Mutating a minibinder against a four-helix bundle copper-binding protein

The starting design is a 93-residue minibinder that lays its first two helices, and the loop between them, against a four-helix bundle copper-binding protein from Flavobacteriaceae. Every structure and binding outcome here is a prediction, with no affinity measurement behind it.

Target sequence: MKRKNLIQTLYDCAAHCLNCADKCLTEENLSDMINCIRLDRICASTCIAAANALSVDCPKEDVEKLIAYCEEICSKCGEECAQHENEHCFECAKACKNCAEECSKF

Starting design: GEEYKYAMKKLEAIMDFKNDPKFFLNALGGAVRFTIKNIDKISKDELDEIKDLLKEAFDIAKKLIKENNLDRYEELKKLEEEFKKEYEKYKKR

The predicted pose of the binder on its target:
């Protein structure tokens, strides 16, 4: 079922983003992680909202702008996270890239 | 060790993103910075393996910049020079 897969991808991405933001808080040089943390939090919030909305039996037009924004913010978050040397950042970057890709197929 | 395994795993994973130039270039930067940060925990033989894979990744990055008209040549050149400097410093120890 197409929506079920996207819903699960969105929740998984949100979990990765929240975990990444949390782990970034413990980095020795926190100031270097501020953009990553902010984008993680925005991306997680947006993905949760999108997954929740998709779980409601609603017309595509009611959610399509939210999904399009999810694609945009996941791409941005993925790019930001990918540049950092930290393992949790790259894991989050991959999850965000996958989520953006799945959003693009909606 | 663990740092070598992760560096190789990351570089291998990066190769799957050749169709996303911006993500690839950012991730390559992250991989280089990880390797430099952890260079004292990586053996000479392990570093040589990382260097060989990085050379391939840098060649791909140069192609992606050219093909997509990205304004990132100076950034990539600086990254490559930084790695070479740290590699040569380490091999002299």
């Amino acid at each position: 079922m197409k929506r079920k897969n996207l819903i699960q991808t969105l929740y998984d991405c949100a979990a990765h983003c929240l975990n990444c933001a949390d782990k970034c808080l413990t980095e020795e040089n926190l100031s270097d992680m501020i953009n990553c943390i902010r984008l993680d939090r925005i991306c997680a919030s947006t993905c949760i909202a999108a997954a929740n909305a998709l779980s409601v039996d609603c017309p595509k037009e009611d959610v399509e702008k939210l999904i399009a924004y999810c694609e945009e913010i996941c791409s941005k978050c993925g790019e930001e996270c990918a540049q950092h040397e930290n393992e949790h950042c790259f894991e989050c970057a991959k999850a965000c890239k996958n989520c953006a890709e799945e959003c693009s197929k909606f | 060790g663990e740092e070598y395994k992760y560096a190789m795993k990351k570089l291998e994973a990066i190769m799957d993103f050749k169709n996303d130039p911006k993500f690839f270039l950012n991730a390559l930067g992250g991989a280089v910075r990880f390797t430099i940060k952890n260079i004292d925990k990586i053996s000479k033989d392990e570093l040589d393996e990382i260097k060989d894979l990085l050379k391939e990744a840098f060649d791909i990055a140069k192609k992606l910049i050219k093909e997509n008209n990205l304004d990132r040549y100076e950034e990539l050149k600086k990254l490559e020079e930084e790695f070479k400097k740290e590699y040569e410093k380490y091999k002299k120890r």

The binder covers two target helices and their connecting loop, H84 to N86. Binder helix 1 brings K10, A13 and I14 against target F90, while F17 and D20 in the binder's loop reach target K97. Helix 2 runs from K22 and F23, near target G78 and E79, to F34 and K37 at target E85. All mutations are in the binder, and each mutant is built on and compared with the working design, the best one so far.

Mutant 1. N26V replaces a helix 2 asparagine that hydrogen-bonds to the backbone of target E79 and rests against Q83. The mutation is predicted to be severely damaging, and no reliable bound arrangement emerges. Valine cannot donate that hydrogen bond, and its branched side chain may fit poorly so near the target backbone.

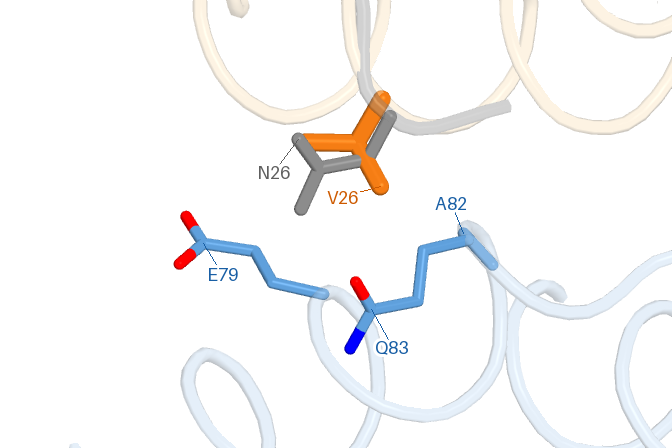
N26V beside target E79, A82 and Q83, with the old side chain gray, the new one orange and target residues blue. In every panel, a dashed line is a polar contact in that particular model; some don't hold up in repeat predictions, and the text doesn't count them.

Mutant 2. K22Y/K37R changes lysines at opposite ends of helix 2, which form salt bridges with target E79 and E85, respectively. Computed binding goes down. R37 keeps its salt bridge, while Y22 lies against E79 without a charge to pair with it. Either bulkier side chain could be responsible.

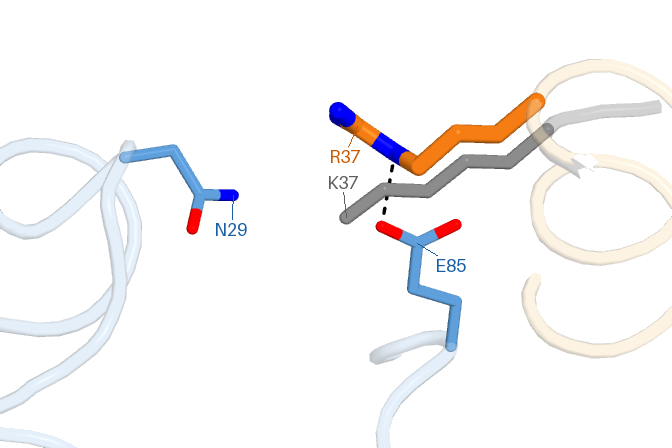
K37R with target N29 and E85.

Mutant 3. N26D/K37E puts acids in place of the hydrogen-bond donor to target E79 and the lysine paired with target E85. Computed binding drops sharply, and the binder's placement becomes uncertain. Both new charges would face glutamates, so repulsion is plausible at either site.

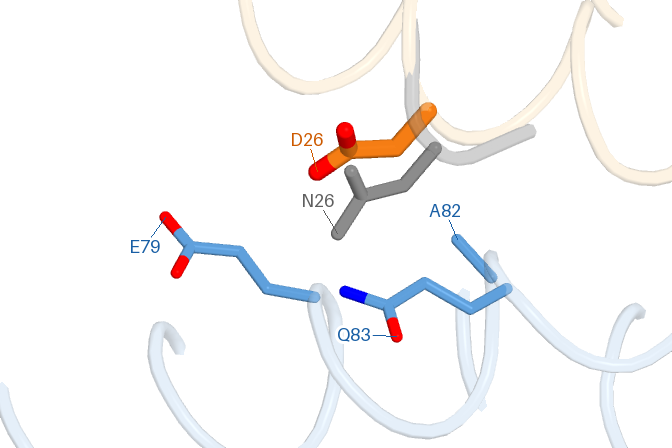
N26D with target E79, A82 and Q83.

Mutant 4. Y6R replaces a helix 1 tyrosine that leans on target E87. It is predicted to be tolerated, with no clear change, so the starting design stays. Arginine keeps the E87 contact, although binder K10 loses its hydrogen bond to the H84 backbone and binder F23 leaves F90. A long side chain seems able to stand in for the ring here.

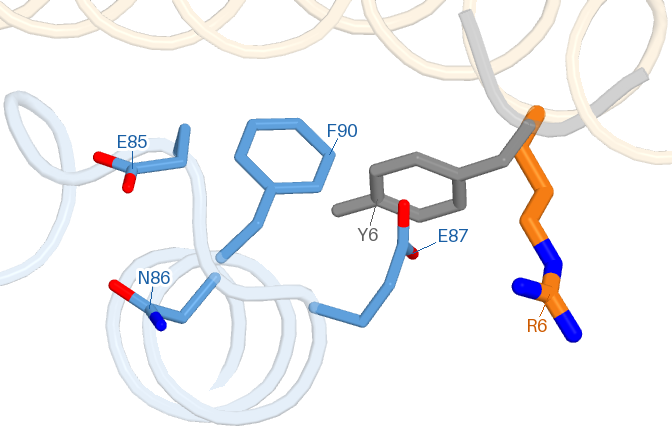
Y6R with target E85, N86, E87 and F90.

Mutant 5. K22N shortens the lysine that pairs with target E79. Computed binding holds level, and the mutation is not kept. N22 only grazes E79, suggesting that this salt bridge is dispensable and that its loss alone does not explain mutant 2.

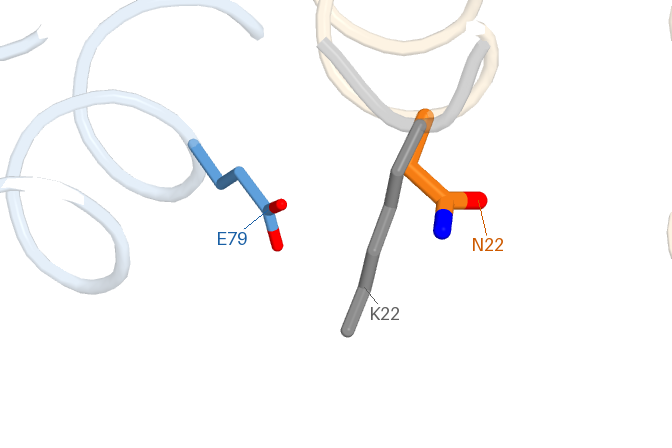
K22N with target E79.

Mutant 6. K10M/N26S alters a lysine that lies on target F90 and bonds to the H84 backbone, along with the asparagine bonded to the E79 backbone. The pair is predicted to be advantageous and becomes the working design. M10 gives up the hydrogen bond but stays on F90, while S26 keeps its backbone bond and nestles against E79 and Q83. Binder F23 leaves F90, but Y6 now reaches that ring and hydrogen-bonds to target E91 and the E87 backbone. Methionine probably suits an aromatic neighbor, and a smaller donor may allow closer seating, though the credit cannot be divided.

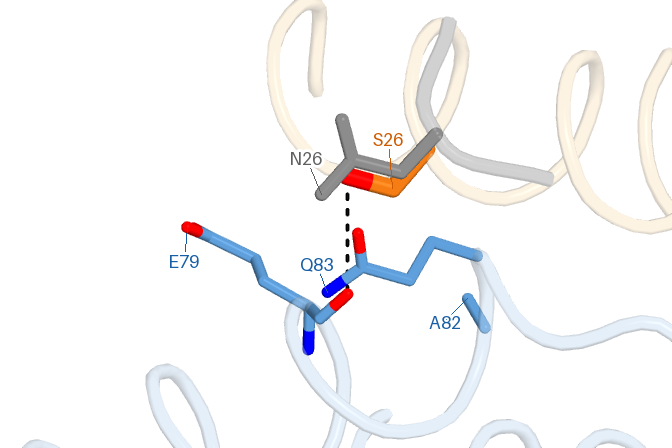
N26S with target E79, A82 and Q83.

Mutant 7. A27K lengthens a helix 2 alanine in light contact with target A82 and F90. Computed binding falls steeply, leaving no dependable model of the complex. A long, charged side chain probably finds neither room nor a partner between these nonpolar residues.

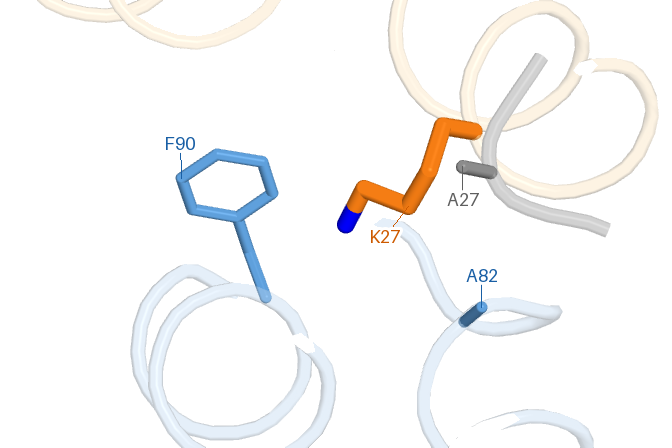
A27K with target A82 and F90.

Mutant 8. G30A adds a methyl group where helix 2 skims target A82 through E85. This is predicted to be highly damaging, and the binder finds no convincing position. Glycine likely permits a close approach that even alanine disturbs.

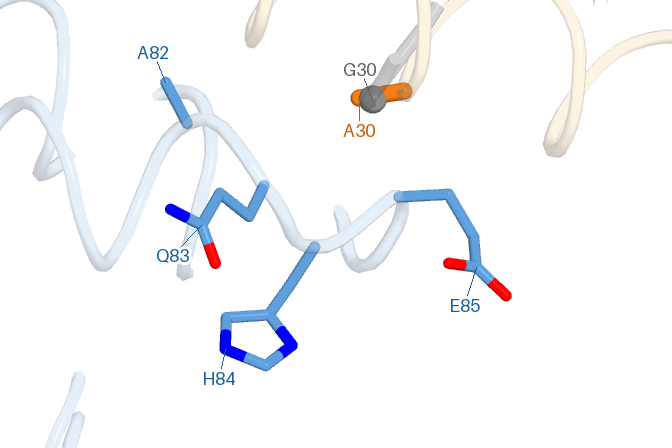
G30A with target A82, Q83, H84 and E85.

Mutant 9. S26N/G30A restores asparagine at the position bonded to the target E79 backbone and replaces the glycine beside the target loop. Computed binding goes far down. A complex is still modelled, with N26 holding the backbone bond and A30 pressing on E85. That glutamate forms a salt bridge with binder R33 instead of K37, and binder I14 regains F90. The rearrangement fits crowding at position 30, although the reversion may also cost something.

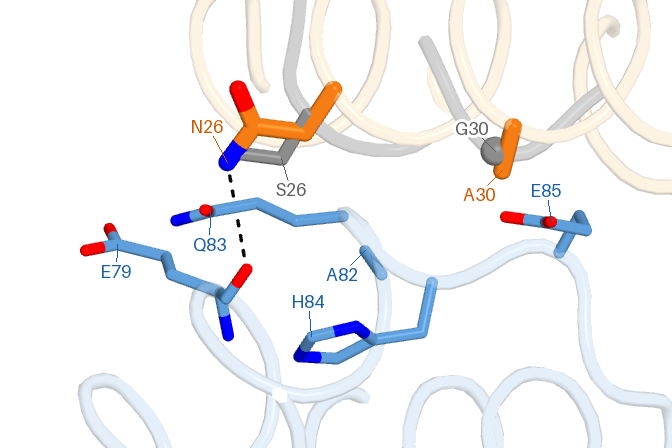
S26N/G30A with target E79 and A82 through E85.

Mutant 10. F23S/R33I removes a ring seated among target G78, A82, A93 and K97, and an arginine that bonds to the Q83 backbone and touches E85. The predicted damage is severe, with no trustworthy docking. Serine would leave a largely nonpolar patch uncovered and isoleucine cannot supply the hydrogen bond, so both may contribute.

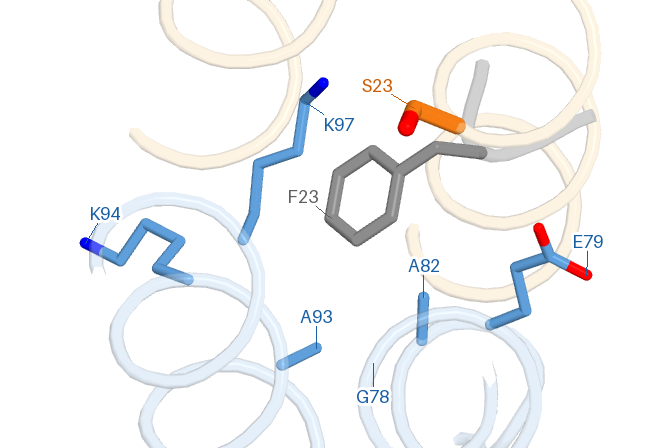
F23S, laid onto the earlier design's pose, with target G78, A82, A93 and K97.

Mutant 11. Y6N replaces the tyrosine that now touches target E87 and F90 and hydrogen-bonds to E91 and the E87 backbone. It is predicted to be damaging. N6 bonds to E87 but reaches neither F90 nor E91. Since arginine was tolerated earlier, when Y6 made fewer contacts, reach may matter more than aromatic character.

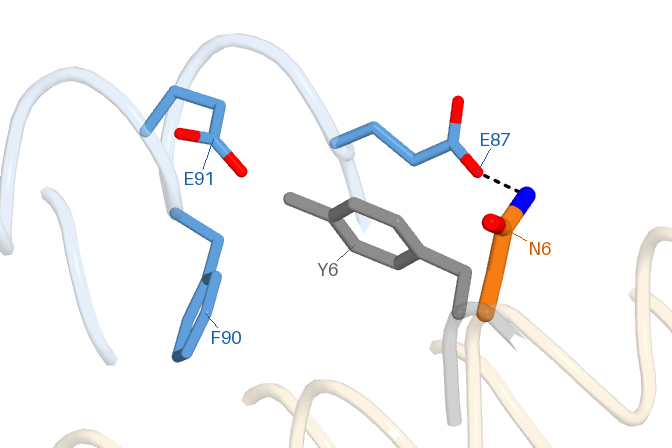
Y6N with target E87, F90 and E91.

Mutant 12. D20M/F34D changes the loop aspartate paired with target K97 and a helix 2 ring resting on E85 and E87. Computed binding goes down heavily, and the binding mode is unresolved. Methionine cannot form the salt bridge, and D34 would sit by target glutamates. Either could explain the loss.

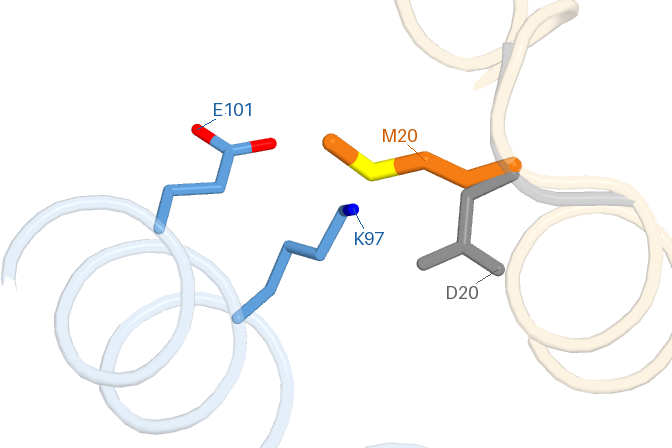
D20M, laid onto the earlier design's pose, with target K97 and E101.

Mutant 13. K9R/R33E alters a helix 1 lysine that pairs with target E91 near the like charge of K94, plus the arginine bonded to the Q83 backbone. The combination is predicted to be very damaging. R9 only brushes E91 and K94, E33 hardly meets E85, and binder S26 loses its bond to the E79 backbone. An acid beside E85 is a likely liability, but the lost E91 salt bridge may matter too.

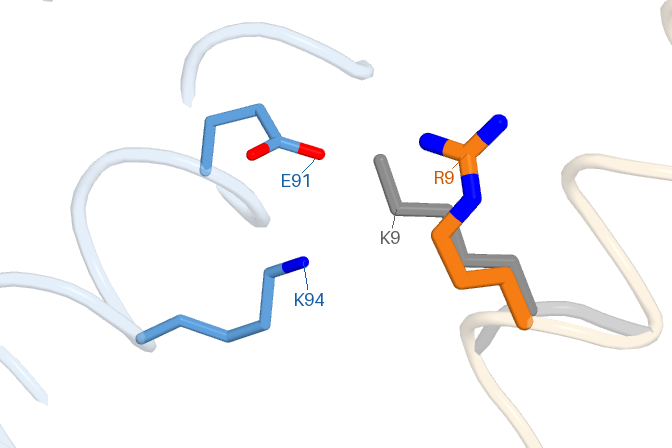
K9R with target E91 and K94.

Mutant 14. D20E/K37S lengthens the acid paired with target K97 and shortens the lysine paired with target E85. A large fall in computed binding follows. E20 keeps its salt bridge, whereas S37 offers E85 only a hydrogen bond. The missing positive charge is a reasonable suspect, though the longer acid could also strain the binder's loop.

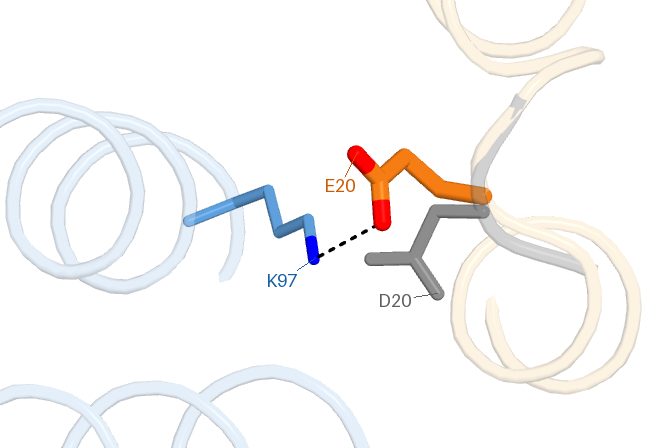
D20E with target K97.

Mutant 15. K37P changes that same partner of target E85, this time alone. Computed binding goes down. P37 makes no lasting contact with the target, and binder F34 slips off E87, although S26 gains a contact with A82. Proline removes the salt bridge and may also distort helix 2.

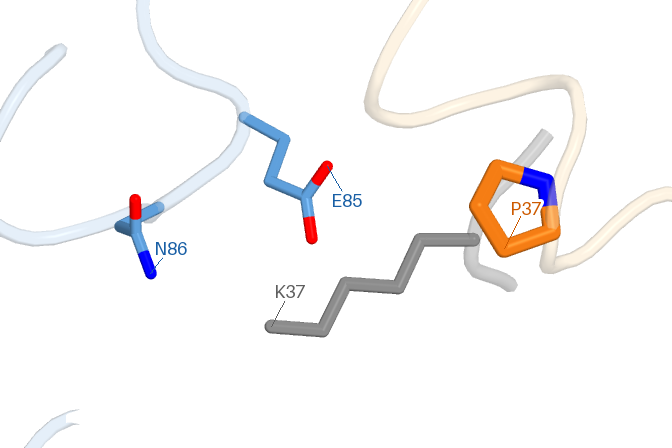
K37P with target E85 and N86.

Mutant 16. M15E/G30A combines a helix 1 position that has no persistent target contact with the glycine facing target A82 through E85. It is predicted to be strongly damaging and yields no credible bound structure. G30A did the same alone, so little can be learned about M15E.

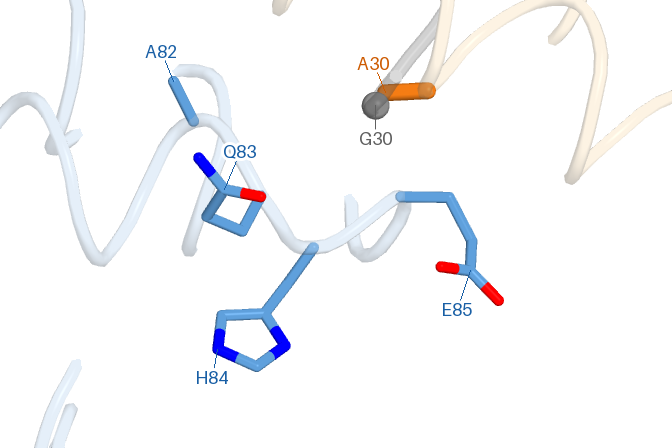
G30A with target A82, Q83, H84 and E85.

Mutant 17. F17S removes a ring in the binder's loop that lies against target K97. Computed binding goes up, and this mutant becomes the working design. S17 scarcely touches K97, and binder D20 keeps its salt bridge to that lysine without lying closely against it. The contacts do not explain the gain, though a small polar residue may suit this loop better.

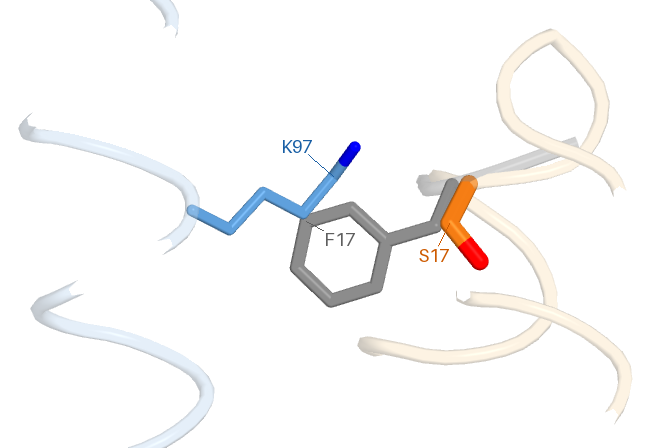
F17S with target K97.

Mutant 18. M10L/G29S changes the methionine on target F90 and a helix 2 glycine that grazes Q83. The pair is predicted to be badly damaging. L10 stays on F90 and S29 settles against Q83, but binder Y6 loses its F90 contact and its hydrogen bonds to E91 and the E87 backbone. Branching at 10 or added bulk at 29 may shift the binder.

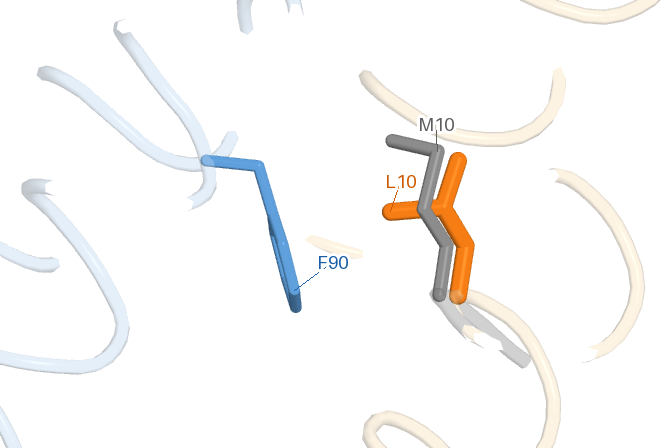
M10L with target F90.

Mutant 19. F23L trims the ring that covers target G78, A82, A93 and K97. Computed binding declines steeply. L23 retains G78 and K97 but misses both alanines, and binder D20 loses its salt bridge to K97. Hydrophobicity alone seems insufficient, as the patch appears to need the ring's breadth.

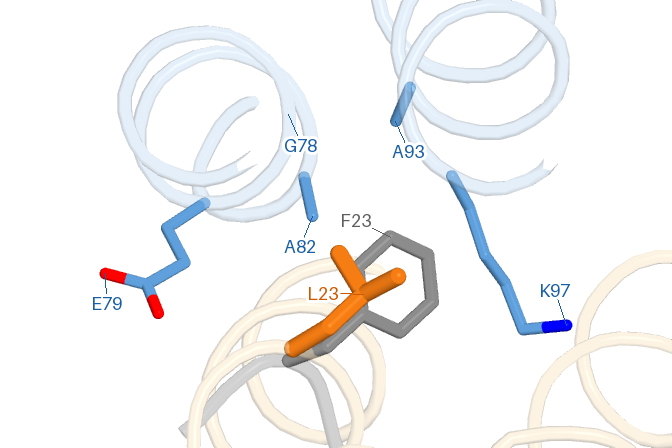
F23L with target G78, E79, A82, A93 and K97.

The best design overall is mutant 17, which carries K10M/F17S/N26S. It is predicted to bind far better than the start, and its interface is modelled with confidence.

Final design: GEEYKYAMKMLEAIMDSKNDPKFFLSALGGAVRFTIKNIDKISKDELDEIKDLLKEAFDIAKKLIKENNLDRYEELKKLEEEFKKEYEKYKKR

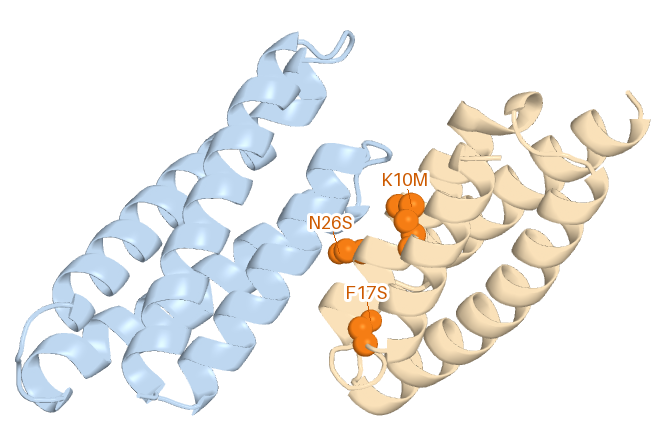
The final complex, with the target pale blue, the binder pale orange and the side chains that differ from the start as orange spheres.

The predictions favor a binder that covers this target's nonpolar patches and closely follows its backbone. Binder position 23 needs a broad ring, phenylalanine, over target G78, A82 and A93. Around target F90, the favored set is M10, A13 and a long side chain at 6, where tyrosine also bonds to E87 and E91. Helix 2 does best with a small hydrogen-bond donor at 26 for the E79 backbone, alanine at 27 and glycine at 30, whose own backbone bonds to target Q83 in the final model.

Toward the edges, the predictions favor keeping R33, F34 and K37 around target E85, K9 opposite E91 and D20 opposite K97, although most of that evidence comes from paired mutations. Serine is preferred to phenylalanine at 17, and the salt bridge from 22 appears optional. The things to avoid are added bulk at 27 or 30, a smaller side chain at 23, valine at 26, proline at 37 and, more tentatively, acids facing the target's glutamates.